How does a binder cover an exposed, largely helical surface where aromatic rings and small side chains lie beside charged groups? That is the problem posed by the plasmid maintenance system killer protein from endosymbiont GvMRE of Glomus versiforme. Every structure and outcome here is computed, not measured, with each effect reflecting how a prediction rates the interface.

Target: MTAKKLFKDKDTEKVWNRIFVKKWSPSLQKKAWEEMTTLFAFAANLNQLKTIFGTDLEKLKGRRQGQHSIRVNDQFRLCFIWETGKVYQVELVDYHKERK

Starting nanobody: QVQLVETGGGLVQTGGSLRLSCKASGRIDDIIFTGWFRQAPGKERDFVAKITHSSGSPTYADSVKGRFTISRDNASNMVYLLMNNLKPEDTAVYYCAAARRPDQRQPPRQAAVYWGQGTQVTVSS

Predicted starting complex, target first:
Amino acid sequence: MTAKKLFKDKDTEKVWNRIFVKKWSPSLQKKAWEEMTTLFAFAANLNQLKTIFGTDLEKLKGRRQGQHSIRVNDQFRLCFIWETGKVYQVELVDYHKERK
Amino acid sequence: QVQLVETGGGLVQTGGSLRLSCKASGRIDDIIFTGWFRQAPGKERDFVAKITHSSGSPTYADSVKGRFTISRDNASNMVYLLMNNLKPEDTAVYYCAAARRPDQRQPPRQAAVYWGQGTQVTVSS
Repeated sequence: MTAKKLFKDKDTEKVWNRIFVKKWSPSLQKKAWEEMTTLFAFAANLNQLKTIFGTDLEKLKGRRQGQHSIRVNDQFRLCFIWETGKVYQVELVDYHKERK
Repeated sequence: QVQLVETGGGLVQTGGSLRLSCKASGRIDDIIFTGWFRQAPGKERDFVAKITHSSGSPTYADSVKGRFTISRDNASNMVYLLMNNLKPEDTAVYYCAAARRPDQRQPPRQAAVYWGQGTQVTVSS
């Protein structure tokens, strides 16, 4: 099954594995890792994710229709697919640059 | 394995305060966050608050923001929930929960979440 990757890109996977990614600040990477651990801990229950993340969790529209995001800071979000209690294609995204 | 023991529940009048405590033992080095959940009769277990061990950063459910404070004492492996301005709606069994690091190399598994036995909080009118 080729569509079931946990991470969309290598850099997000490095952040999860605590391997430093030079293009991103240390504070961003630490915060993103913490948000990913919460996401993976409660991935089975979308309603619980909504409760835990509150307004930081949103369902995306447009080019990313079918995805959700978790706000990491004013500039970055974790985007992901949620299906039947599982999380896929996790990506740390500069959301200010993604409008195009 | 992680064992969690809650204390500090009880009966309190509306407007009162309680402090809940959660003592963790066992494989505590793998804990990523500790949190509190609550369950009222006939309802699902709801998130209350959590604290991330590495940063000390708290997160709160909207219903308790400004009234509840979560904190962690690293030396004692204790997590506390200070509950101020209690309301009858806060009546529930309160559970301490701890989440362990998931396997990083595989598709997501449900994280290992360990639960305490719960402590009753009752807020009277």

Numbering runs sequentially along each chain, without an antibody scheme. Initially, the binder's CDR1 lies over target T37, T38, A41 and F42, its CDR2 meets E34, its CDR3 reaches W16 and A41, and its framework touches F42, T51 and I52. Edits are all in the binder, each made on the working design, the best so far.

Q: What does R101L do in CDR3?

A: The design ranks about the same. Arginine grazes target R18, while leucine rests against target W33. This nonpolar contact brings no clear gain, and R101 stays.

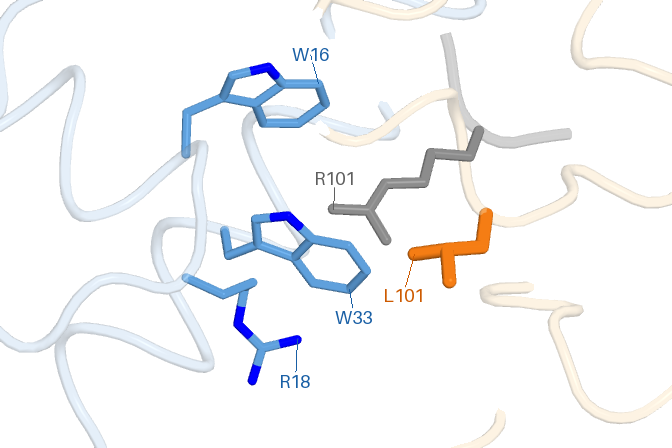
R101L near target W16, R18 and W33, with the old side chain gray, the new one orange and target residues blue. Only one of the repeated predictions is pictured each time, with dashes for its possible hydrogen bonds; some don't hold up in repeat predictions, and the text doesn't count them.

Q: How does T52F fare in CDR2?

A: It ranks better and joins the working design. Both residues lie against target E34, but a ring may cover more of that side chain's carbon stem. Binder F33 also gains target T37, and binder W115 gains target F42.

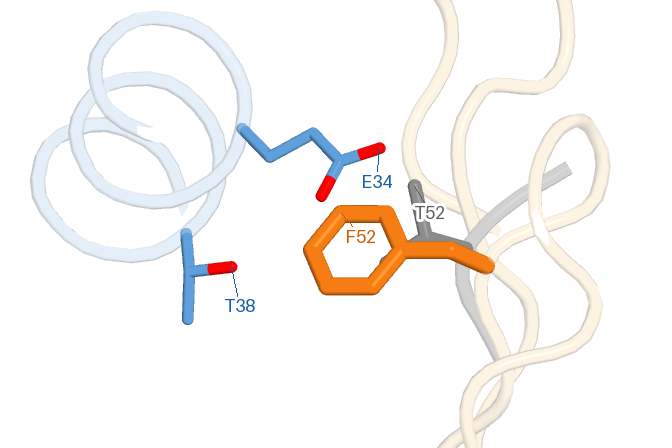
T52F beside target E34 and T38.

Q: What follows from F33Y+K50L, in CDR1 and CDR2?

A: The pair ranks worse and is dropped. Tyrosine keeps target T38 and F42 but loses T37. Leucine gives up lysine's contact with target T38 and only brushes I52, while binder W115 leaves target F42. Either edit could be responsible.

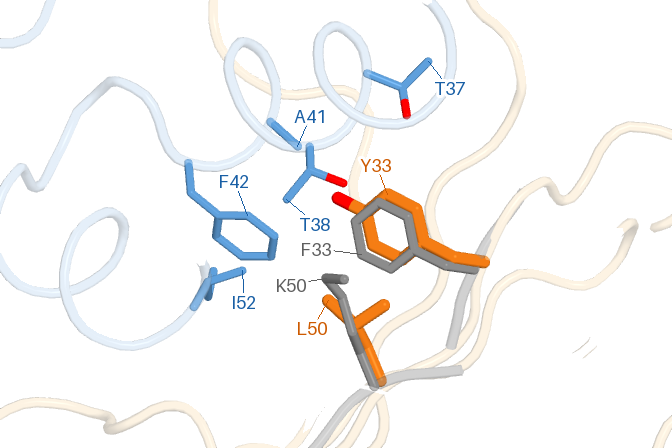
F33Y+K50L with target T37, T38, A41, F42 and I52.

Q: What about F33N?

A: This ranks far worse, so F33 remains. Phenylalanine sits against target T37, T38 and F42, whereas asparagine yields no reliable binding arrangement. A small polar amide probably suits this patch of methyl groups and a ring poorly.

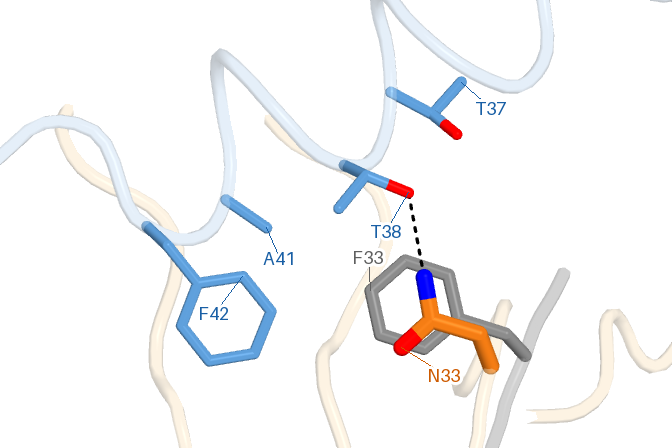
F33N with target T37, T38, A41 and F42.

Q: And F33V?

A: Valine ranks worse and is set aside. Of phenylalanine's three target partners it keeps only T37, and binder W115 loses target F42. Though nonpolar, valine may be too short to span the patch.

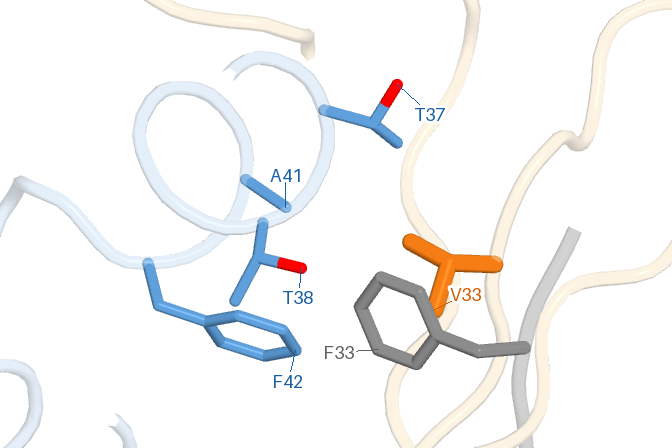
F33V with target T37, T38, A41 and F42.

Q: What is the effect of V113I in CDR3?

A: The ranking holds level, and V113 stays. Both side chains touch target A41. Neither the extra carbon nor a hydrogen bond gained between binder S55 and target E34 makes an evident difference.

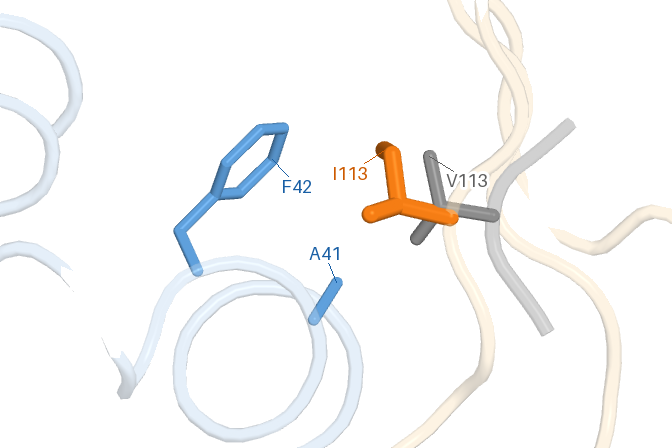
V113I beside target A41 and F42.

Q: How does F52K turn out?

A: It ranks far worse and is discarded. The ring's contact with target E34 gives way to a complex the prediction cannot place confidently. Lysine could in principle pair with glutamate, but opposite charge apparently cannot replace a broad nonpolar face here.

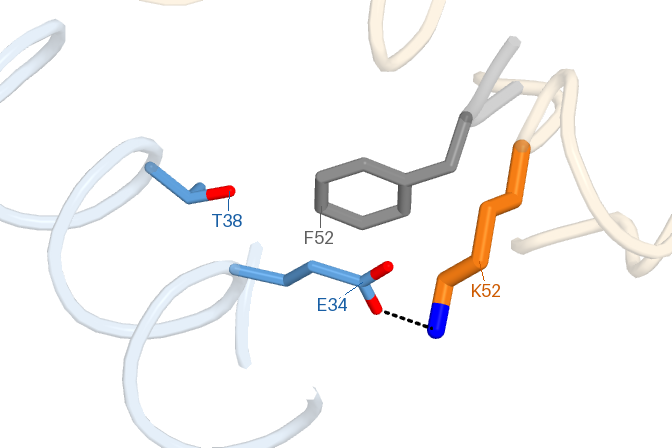
F52K beside target E34 and T38.

Q: Where does F33L lead?

A: The design ranks better, and L33 is adopted. Leucine only skims target T38 and F42, where phenylalanine packed, and the binder shifts. Binder F47 gains a backbone hydrogen bond to target T51, F52 reaches target W33, and S57 hydrogen-bonds to target E34, while binder V113 and W115 lose target A41 and F42, respectively. The benefit may come from this reseating.

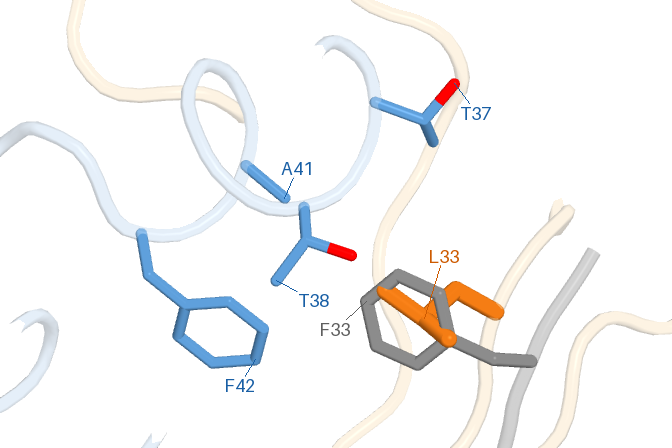
F33L with target T37, T38, A41 and F42.

Q: What happens with S55V in CDR2?

A: Its rank is essentially unchanged, so S55 stays. Serine hydrogen-bonds to target E34, while valine merely grazes target K30, W33 and E34. Binder S57 loses its bond to E34 too, suggesting that both bonds are dispensable.

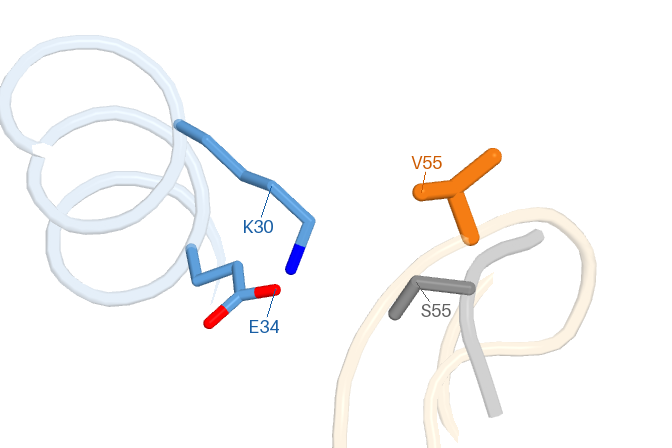
S55V near target K30 and E34.

Q: What does F52D do?

A: Aspartate ranks worse and is not kept. It replaces a ring spanning target W33, E34 and T37 with a negative charge close to E34. Lost packing and repulsion probably both contribute.

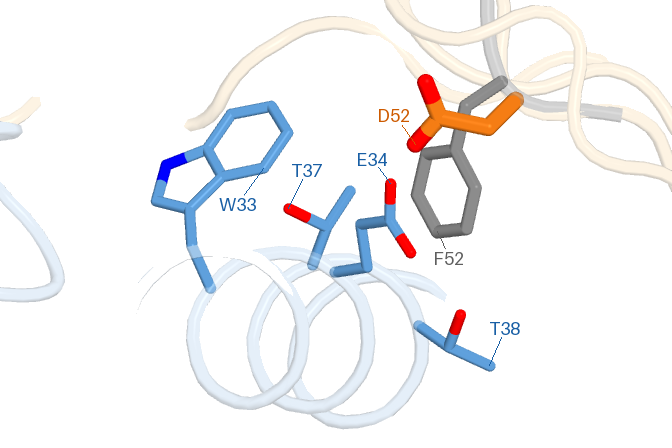
F52D with target W33, E34, T37 and T38.

Q: How does F52P+S55K compare?

A: Together they rank worse, leaving the working design intact. Proline retains only target W33, and lysine trades serine's bond to target E34 for glancing contact with R18 and W33. Binder F47 loses its bond to target T51. Losing the ring is a plausible cause, though the pair does not isolate it.

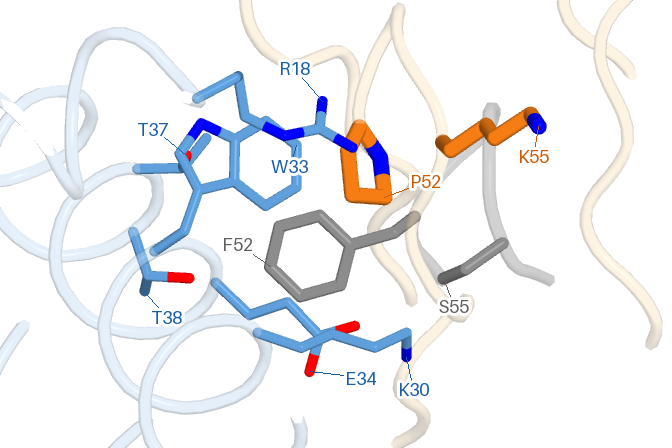
F52P+S55K with target R18, K30, W33, E34, T37 and T38.

Q: What comes of K50R+P102L, in CDR2 and CDR3?

A: The pair ranks about level and is not adopted. Arginine keeps lysine's packing on target T38, adding a hydrogen bond there and a salt bridge to E35, but approaches the positive K31. Leucine adds target T37 to proline's W16 and F40, while binder I32 loses T37. Gains and costs may cancel.

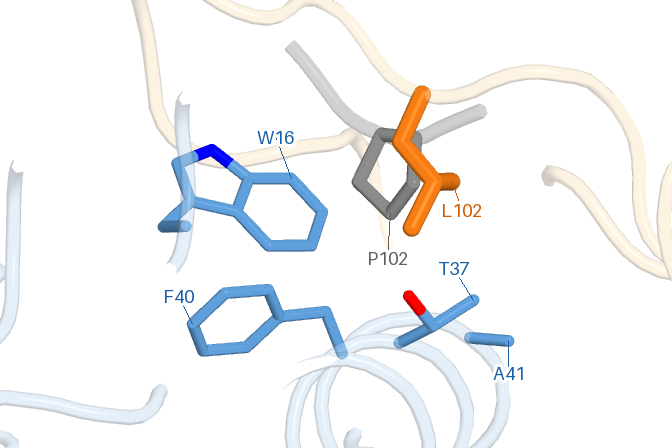
P102L with target W16, T37, F40 and A41.

Q: And K50T?

A: It ranks far worse, so K50 stays. Lysine lies against target T38, but threonine finds no lasting partner. Despite some new packing elsewhere, binder F37 loses target I52, and the hydrogen bonds from binder F47 and S57 disappear. Lysine's reach may help seat the binder.

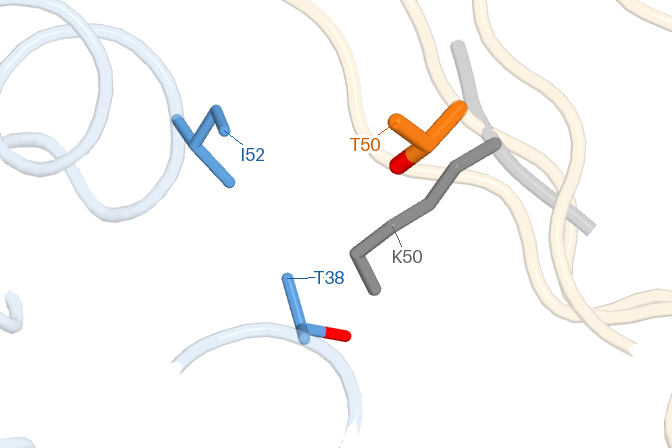
K50T near target T38 and I52.

Q: How does I32F fare in CDR1?

A: The result ranks far worse, and I32 remains. The ring keeps isoleucine's contact with target T37 and adds A41, but binder F52 loses target W33 and T37, and binder F47 loses its bond to target T51. The extra bulk may push neighboring contacts apart.

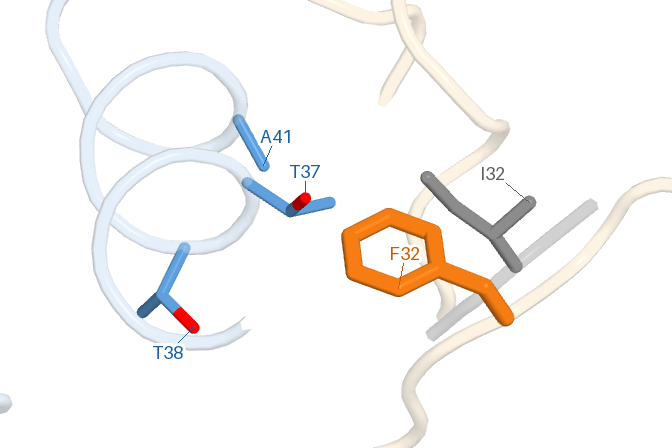
I32F with target T37, T38 and A41.

Q: What does P108R change in CDR3?

A: The ranking scarcely moves, and P108 is retained. Proline touches target L6 and F40. Arginine keeps L6, swaps F40 for Y88 and hydrogen-bonds to the backbone of target K4. Other CDR3 contacts form while binder S57 releases target E34, with no apparent net benefit.

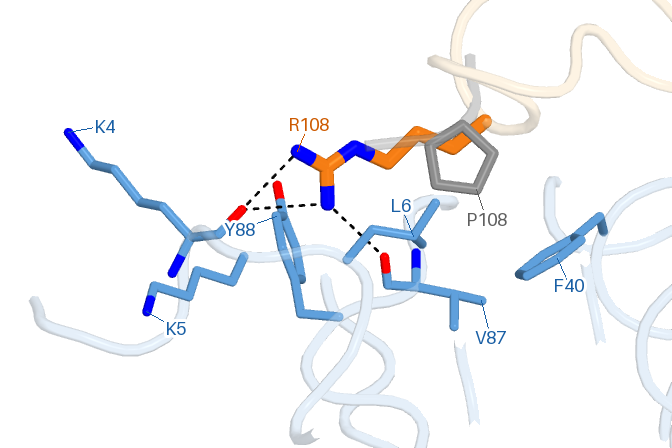
P108R with target K4, K5, L6, F40, V87 and Y88.

Q: What is the result of R100L+A111V in CDR3?

A: This pair ranks better, and both edits are carried forward. Neither residue at position 100 touches the target consistently. Alanine meets only target A41, whereas valine also reaches W16 and F40. Binder I32 gains target W33, V113 moves from target F42 to A41, and W115 regains F42, though binder S57 lets go of target E34. Valine's fuller packing is a plausible explanation, but R100L could contribute indirectly.

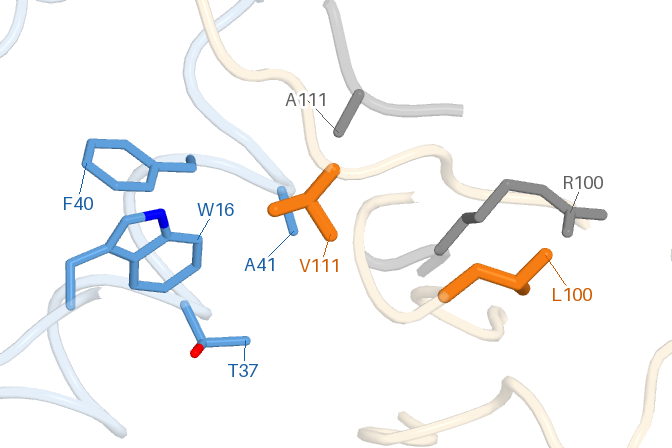
R100L+A111V with target W16, T37, F40 and A41.

Q: How does I32V+P102I turn out, in CDR1 and CDR3?

A: It ranks much the same and is not kept. Valine retains target W33 but loses T37, isoleucine gives up proline's contact with target W16, and binder E44 loses a hydrogen bond to target N47. The contacts do not explain why these losses go unpenalized.

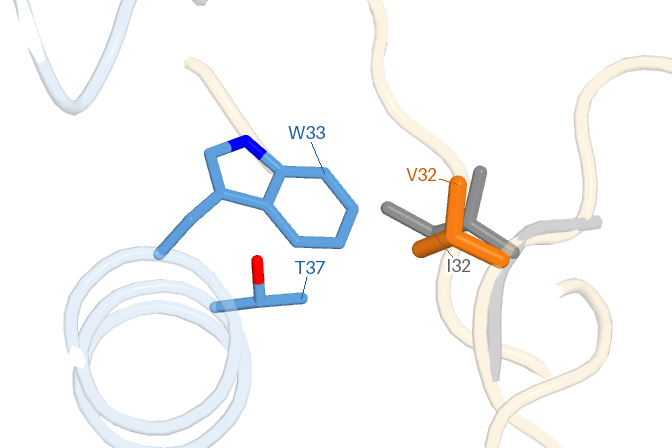
I32V beside target W33 and T37.

The best design overall carries F33L+T52F+R100L+A111V. It ranks far better than the start, and its interface is predicted with confidence.

Final nanobody: QVQLVETGGGLVQTGGSLRLSCKASGRIDDIILTGWFRQAPGKERDFVAKIFHSSGSPTYADSVKGRFTISRDNASNMVYLLMNNLKPEDTAVYYCAAALRPDQRQPPRQVAVYWGQGTQVTVSS

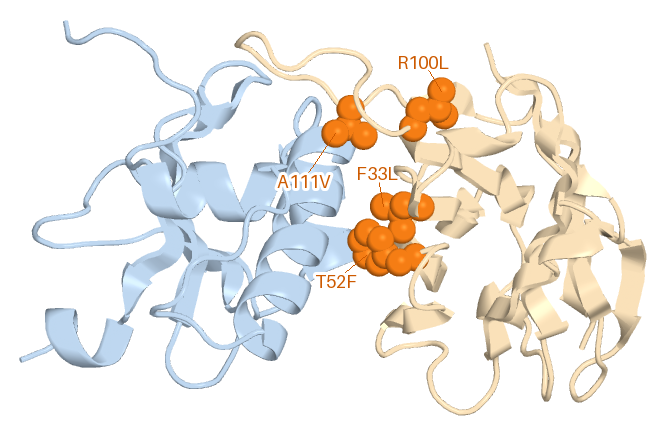
The final complex, with the target pale blue, the binder pale orange and side chains that differ from the start as orange spheres.

For this target, the predictions favor well-fitted nonpolar surface. Binder position 52 does best with an aromatic ring across target W33, E34 and T37. Position 33 prefers leucine to phenylalanine, valine or asparagine, position 32 suits a branched aliphatic residue, and position 50 appears to need a long side chain, such as lysine, reaching target T38. V111, tested only alongside L100, covers target W16, F40 and A41. Framework residues complete the modelled interface, with binder F37 and W115 on target F42, F47 on T51 and I52, and E44 on N47.

The predictions disfavor either charge at binder position 52, a small polar residue at 33 or 50, and phenylalanine at 32. The edits tried alone at 55, 101, 108 and 113 make little difference, so a new contact is worth judging by what happens to the whole interface.